The starting design was a 125-residue nanobody modelled against 4a-hydroxytetrahydrobiopterin dehydratase from Deinococcus.

Target sequence: MTEAEQGTPATKADTASPSTAGAPDARAVLSAEQLRTRMPSGWQGDTAAIWREWTFDTYLDGVQFAERVAQQAESVQHHPDLLITFRRVRVTYSTHDAGGVTALDVSEAASIRELR

Starting nanobody: DVQLVESGGGLVQPGGSLRLSCAASGFTFRSYLMGWFRQAPGKEREFIGAIIVIIDFTYYADSEQGRFTISRDNSKNTLYLQMNSLRPEDTAVYYCAKADRVVGGRITADSMDYWGQGTLVTVSS

Backbone model:
């Protein structure tokens, strides 16, 4: 068996743009099944958006938590919606450009446990 | 500092299998998208597959569906690439890579911030 006998086997990789050919979009919206199996503990929602709400002893404790979430979001360049109300903070993830929840949203939601 | 060290490359016959390892150290909790790429002679680096470690979510290049599987050993901080049904076209230097930031589009070589030195896989009779 020689490579000469496979005259077209490499054309798929060779003729497509090698840097982007067959590369998945990390912003692909998850199926409902993918989301159900990957949803972090304490989070709710559906393929349109996921969210979690925390409560705090004081209003300012909530603001400080929201700031830590915002700092992390800035460092990774993927931002949730933050809703601060009296002694409550709701964090909502969705990838608006993609039209729903992506693996990146779920990943960021999972990481928030480390910020408390 | 982040270090990525690939191993497990070598010579294998067509139709054979090989498992590559990437021993990882020094990366931060949030820098955890890891991937496998390869570079055949005269070609650009080509995406094979990736994993978001914290949620164990994998992506694969369309062209390699079903033949390659990414796995991880949490206790060893090691990423694996299981390659089956190898063909001469799979001959390449295989690289492990890591991104520091969330990838917001197609997963390409330009998405990655750290690279291993590579391990050579030769598929030939």
């Amino acid at each position: 068996m020689t490579e000469a006998e496979q005259g077209t086997p490499a054309t798929k990789a060779d003729t497509a743009s090698p840097s982007t050919a067959g590369a998945p979009d990390a912003r692909a919206v998850l199926s409902a099944e993918q989301l159900r199996t990957r949803m972090p503990s304490g989070w709710q929602g559906d393929t349109a958006a996921i969210w979690r709400e925390w409560t705090f002893d004081t209003y300012l404790d909530g603001v400080q938590f929201a700031e830590r979430v915002a700092q992390q979001a800035e460092s990774v360049q993927h931002h949730p919606d933050l809703l601060i109300t009296f002694r409550r903070v709701r964090v909502t993830y969705s990838t608006h450009d993609a039209g729903g929840v992506t693996a990146l949203d779920v990943s960021e939601a999972a990481s928030i446990r480390e910020l408390r | 500092d982040v270090q990525l060290v690939e191993s497990g490359g070598g010579l294998v016959q067509p139709g054979g299998s090989l498992r590559l390892s990437c021993a990882a150290s020094g990366f931060t909790f949030r820098s955890y998208l890891m991937g496998w790429f390869r570079q055949a002679p005269g070609k650009e680096r080509e995406f094979i597959g990736a994993i978001i470690v914290i949620i164990d979510f994998t992506y694969y290049a369309d062209s390699e569906q079903g033949r390659f599987t990414i796995s991880r050993d949490n206790s060893k901080n090691t990423l694996y690439l299981q390659m089956n049904s190898l063909r001469p076209e799979d001959t390449a230097v295989y690289y492990c890579a890591k991104a520091d930031r969330v990838v917001g589009g197609r997963i390409t070589a330009d998405s990655m911030d750290y690279w291993g030195q590579g391990t050579l896989v030769t598929v030939s009779s």

All structures and binding outcomes here were predicted by computation, with nothing measured experimentally. Residues are numbered sequentially along each chain, not by an antibody scheme.

The nanobody lay across a helical surface and a neighbouring loop. In its CDR2, Ile52, Ile54 and Ile55 covered the target helix from Ala103 to Ser111, while Phe57 reached target Leu30, Gln34 and Ala103. In CDR3, Val102 made a backbone hydrogen bond with target Val76 and rested against Leu104. Binder residues 105 to 107 hydrogen-bonded to the backbone of the target loop from Ala23 to Ala26, which binder Phe47 and Tyr59 also touched. Each round began from the best design so far, called the template.

## Round 1: positions 57 and 105

Binder Phe57 was changed to Tyr, and Gly105 to Val. The ring had lain against target Leu30, Gln34 and Ala103, and the glycine had shared a backbone hydrogen bond with target Ala26. The variant scored far below the template and could not be placed reliably on the target. A hydroxyl in a largely nonpolar site or a branched side chain beside the loop might have been responsible.

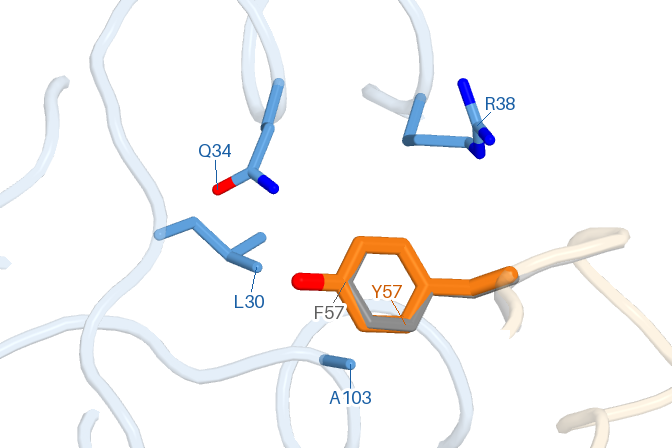
Phe57 to Tyr, overlaid on the earlier pose, with the old side chain gray, the new one orange, and target Leu30, Gln34, Arg38 and Ala103 blue. These views use one predicted model apiece and draw its polar contacts as dashes; the text goes by what most predictions agree on, which may be fewer bonds.

## Round 2: positions 52 and 105

Ile52 to Leu altered a contact with target Ala103, and Gly105 to Ser altered the residue paired with target Ala26. Together they scored above the template, and both were carried forward.

In a shifted pose, Leu52 reached target Leu104 and Ser107 as well as Ala103, and Ser105 kept the backbone bond. Binder Arg106 gained packing against target Ala23, although other contacts disappeared, including the bond from binder Ile107 to target Pro24. Leucine's shape may have suited the helix better, but neither change was tested alone.

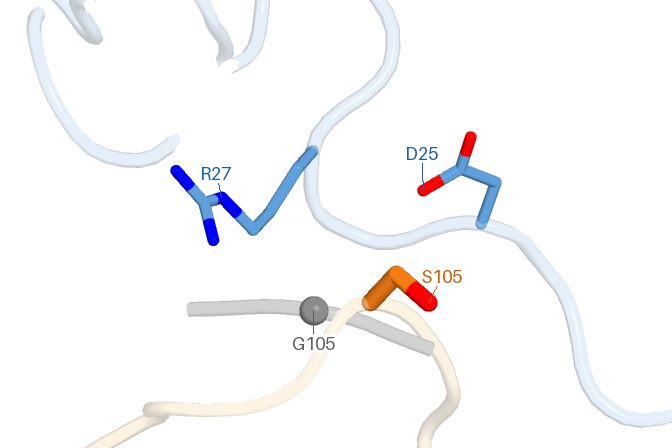
Gly105 to Ser, beside target Asp25 and Arg27.

## Round 3: positions 57 and 101

Phe57 to His was paired with Arg101 to Lys. The phenylalanine now touched target Leu30, Arg38 and Ala103, and the arginine leaned on target Val76. This pair scored below the template.

His57 hydrogen-bonded to Arg38 and retained Ala103 but lost Leu30, while Lys101 touched target Gln77 instead of Val76. The pose moved, and hydrogen bonds to target Ser107 and Ala23 were lost. The new polar contact may not have repaid those losses.

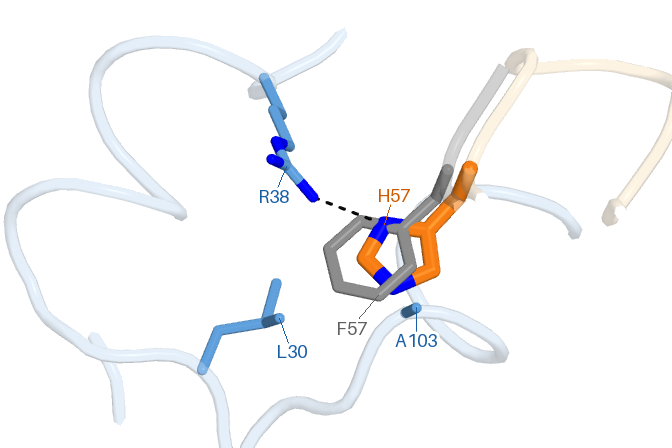
Phe57 to His, with target Leu30, Arg38 and Ala103.

## Round 4: positions 55 and 101

The changes were Ile55 to Ser and Arg101 to Lys. Ile55 had covered target Val106 and Ser107, with its backbone bonded to Arg38, and Arg101 had met target Val76. The result scored far below the template, with no dependable binding arrangement. Serine probably removed useful hydrophobic surface, though the lysine could also have contributed.

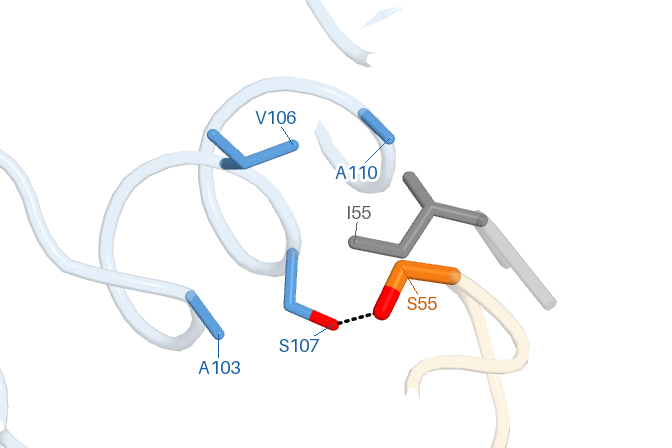
Ile55 to Ser, facing target Ala103, Val106, Ser107 and Ala110.

## Round 5: positions 59 and 105

Tyr59 to Arg came with Ser105 to Met. Both old residues had hydrogen-bonded to the backbone of target Ala26, and the tyrosine had also rested on Pro24 and Ala26. Scoring far below the template, the variant yielded no trustworthy complex. A flexible, charged arginine may have replaced the ring poorly against proline, or methionine may have crowded the loop.

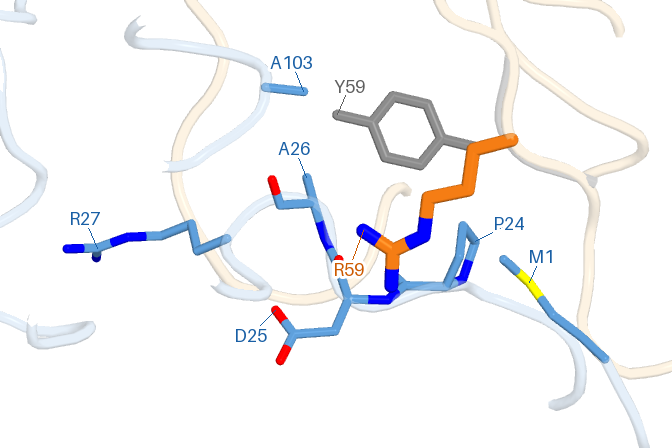
Tyr59 to Arg, overlaid on the earlier pose near target Pro24, Asp25, Ala26 and Arg27.

## Round 6: positions 31 and 59

Ser31 to Arg replaced a residue hydrogen-bonded to target Ser107 and Glu108, while Tyr59 to Arg again replaced the ring on target Pro24 and Ala26. The design scored far below the template, and its placement was uncertain. The shared change in rounds 5 and 6 cast suspicion on Arg59 without isolating it.

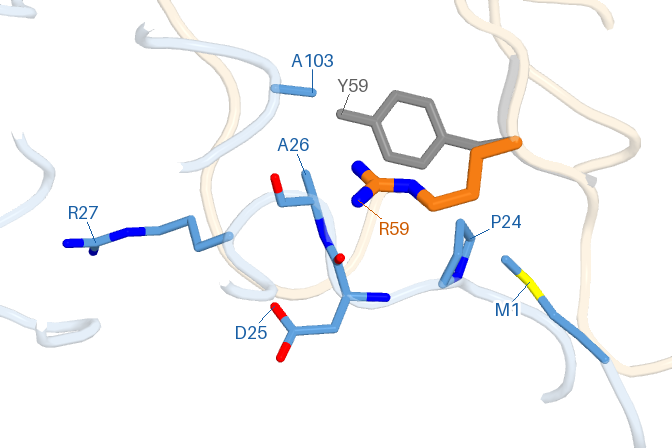
Tyr59 to Arg in this variant, superimposed on the earlier pose by target Pro24, Asp25, Ala26 and Arg27.

## Round 7: position 32

Tyr32, a CDR1 residue with no consistent target contact, was changed to Leu. This variant scored above the template and took its place.

Leu32 settled against target Leu104. As the pose adjusted, binder Ser31 lost its hydrogen bonds to target Ser107 and Glu108, and binder Ile54 left target Ala110. Covering a hydrophobic side chain apparently mattered more, perhaps because water can readily replace surface hydrogen bonds.

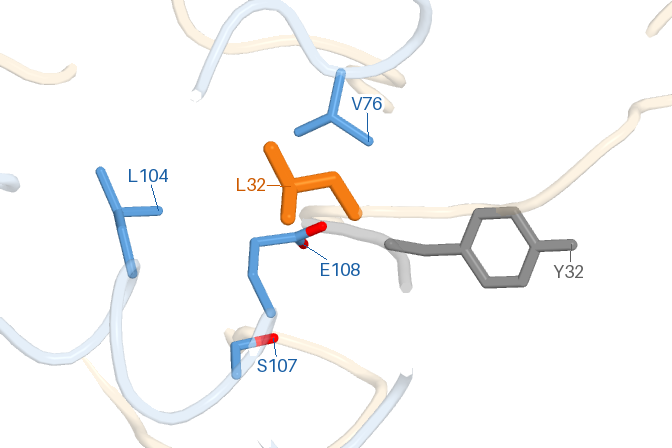
Tyr32 to Leu, among target Val76, Leu104, Ser107 and Glu108.

## Round 8: position 104

Binder Gly104, which only grazed target Arg27, was changed to Leu. That single change scored far below the template. The leucine likewise made little contact with Arg27, the pose shifted, and binder Ser105 lost its packing against that arginine. These contacts hardly explained so large a drop. Possibly CDR3 needed a backbone shape that glycine adopts more easily.

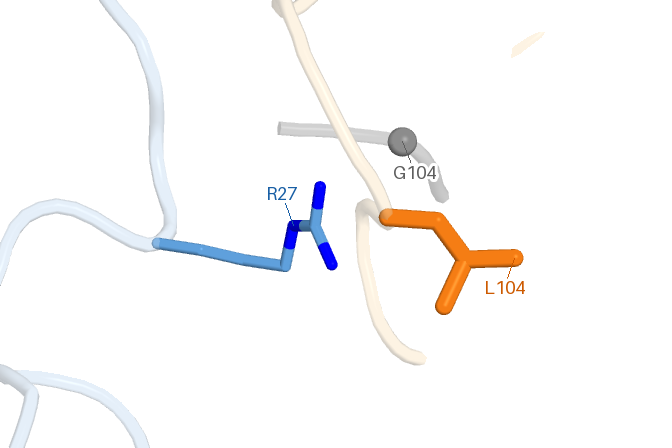
Gly104 to Leu, next to target Arg27.

## Round 9: position 57

Phe57 to Ile replaced the ring lying against target Leu30, Arg38 and Ala103. The design scored far below the template and had no well-defined position on the target. Because this change came alone, it suggested that hydrophobicity was insufficient here: the ring's reach and flat face probably mattered too.

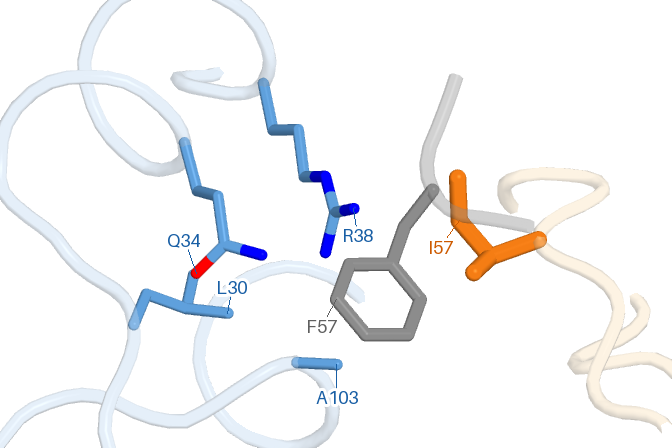
Phe57 to Ile, with target Leu30, Gln34, Arg38 and Ala103.

## Round 10: position 57

Phe57 was next changed to Gly, at the same contact with target Leu30, Arg38 and Ala103. The variant scored far below the template, and no reliable complex emerged. Removing the side chain presumably left that patch uncovered and may have loosened CDR2.

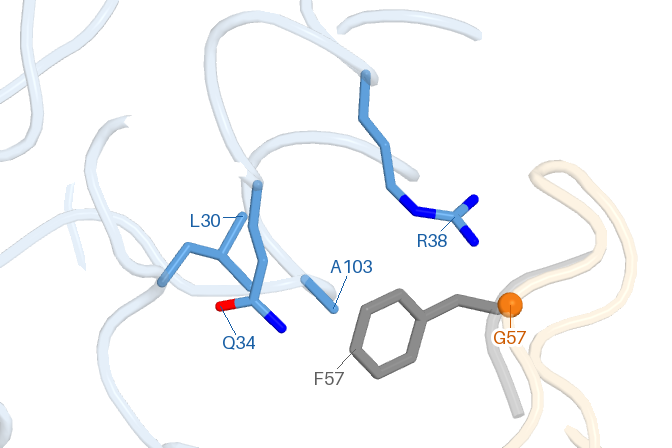
Phe57 to Gly, overlaid on the earlier pose beside target Leu30, Gln34, Arg38 and Ala103.

## Round 11: positions 32 and 55

Leu32 to Ile was combined with Ile55 to Gln. Leu32 had touched target Leu104, while Ile55 had touched target Val106 and Ser107 and bonded through its backbone to Arg38. The combination scored far below the template.

Gln55 kept those contacts and added target Ala110, but Ile32 had no stable partner. Despite some gains elsewhere, CDR3 lost packing on target Val76 and Arg27, along with its backbone bond to Val76. The contacts lost may have been worth more than those gained, especially with a polar amide now lying against valine.

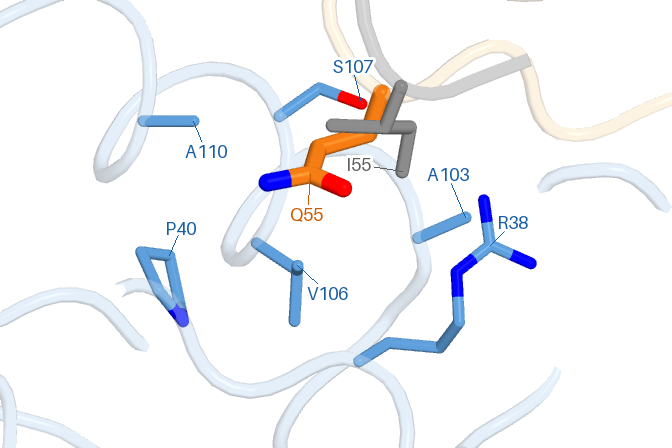
Ile55 to Gln, near target Arg38, Val106, Ser107 and Ala110.

## Round 12: positions 57 and 59

This round brought Phe57 to Ser and Tyr59 to Trp. The first ring had contacted target Leu30, Arg38 and Ala103, and the second Pro24 and Ala26. The pair scored far below the template, leaving the binding geometry unresolved. Losing Phe57 could have been enough, so little was learned about tryptophan.

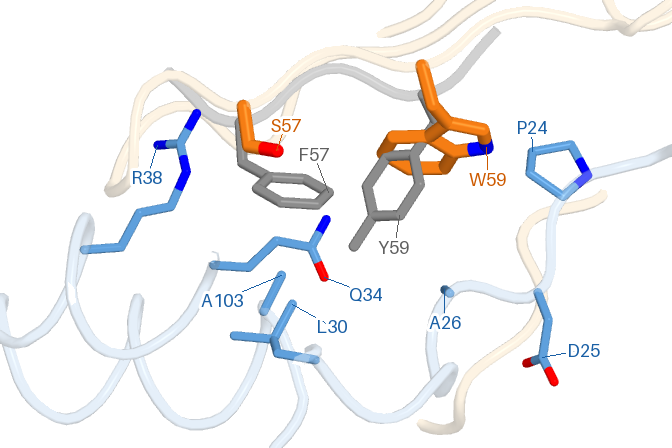
Tyr59 to Trp and Phe57 to Ser, overlaid on the earlier pose with target Pro24, Ala26, Leu30, Arg38 and Ala103.

## Round 13: positions 32 and 57

Leu32 to Phe altered the contact with target Leu104, and Phe57 to Ile the contact with target Leu30, Arg38 and Ala103. This design scored far below the template and could not be positioned with confidence. Ile57 had already fared badly alone, and a ring at position 32 did not rescue it.

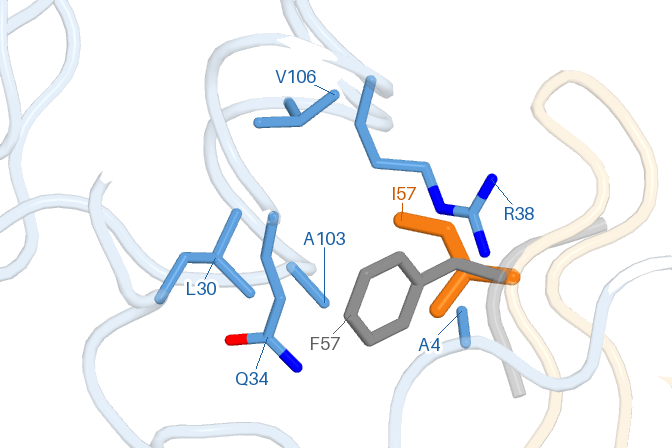
Phe57 to Ile, surrounded by target Leu30, Gln34, Arg38, Ala103 and Val106.

## Round 14: positions 54 and 107

Binder Ile54, touching target Ser111, was changed to Gln, and binder Ile107, touching target Ala26, to Phe. The variant scored about level with the template, which was retained. Both new residues kept the same partners, and binder Thr108 gained contact with target Thr20. Both positions seemed tolerant, although opposing effects could have cancelled.

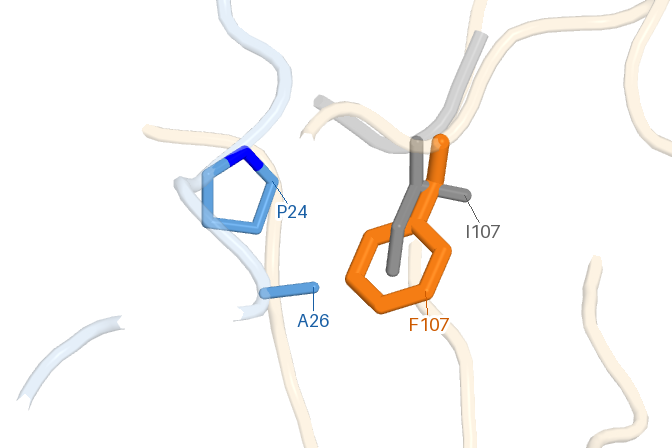
Ile107 to Phe, alongside target Pro24 and Ala26.

## Round 15: positions 54 and 56

Ile54 to Glu was joined by Asp56 to Gly. The isoleucine had rested on target Ser111, and the aspartate had only brushed target Arg38. The result scored above the template, and both changes were kept.

Glu54 touched target Ala110 as well as Ser111, while Gly56 remained marginal to the interface. These small differences did not clearly explain the gain. The longer side chain, the relocated negative charge or a freer CDR2 backbone might each have helped.

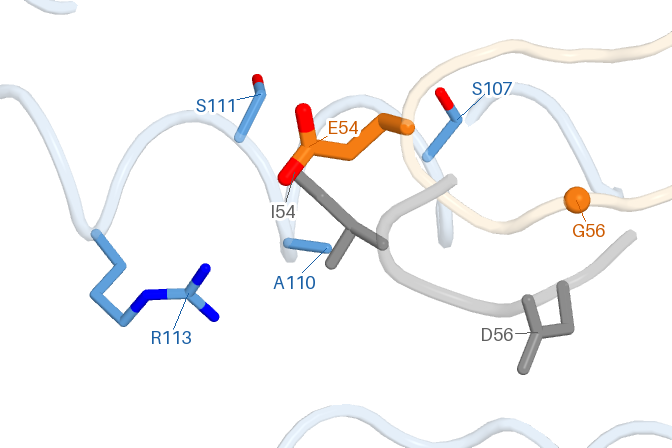
Ile54 to Glu and Asp56 to Gly, with target Ser107, Ala110, Ser111 and Arg113.

## The resulting design

The round 15 design was the best overall. It scored far above the start, with a confidently predicted interface, and carried Tyr32 to Leu, Ile52 to Leu, Ile54 to Glu, Asp56 to Gly and Gly105 to Ser.

Final nanobody: DVQLVESGGGLVQPGGSLRLSCAASGFTFRSLLMGWFRQAPGKEREFIGAILVEIGFTYYADSEQGRFTISRDNSKNTLYLQMNSLRPEDTAVYYCAKADRVVGSRITADSMDYWGQGTLVTVSS

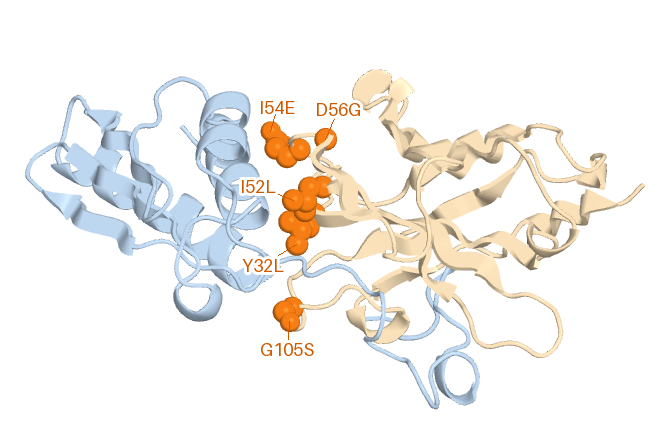
The whole final complex, with the target pale blue, the binder pale orange and side chains that differ from the start as orange spheres.

## What the predictions favored

On the helices, the predictions favored well-fitted hydrophobic side chains: binder Leu32 and Leu52 around target Leu104, Ile55 over target Val106 and Ser107, and Phe57 across target Leu30, Arg38 and Ala103. The evidence was clearest for Leu32 and Phe57, where single changes were tested. Binder position 54 accepted polar or acidic side chains, the latter alongside glycine at 56.

Along the target loop, the favored design kept Tyr59 against Pro24 and Ala26, glycine at binder position 104, a small residue at 105, and hydrogen bonds from binder residues 105 to 107 to the target backbone. Binder Arg101 and Val102 held target Val76.

The predictions argued against replacing Phe57 or putting a bulky residue in place of Gly104. Less certainly, because these changes came in pairs, they also disfavored a polar residue at 55, isoleucine at 32, arginine at 59, and valine or methionine at 105.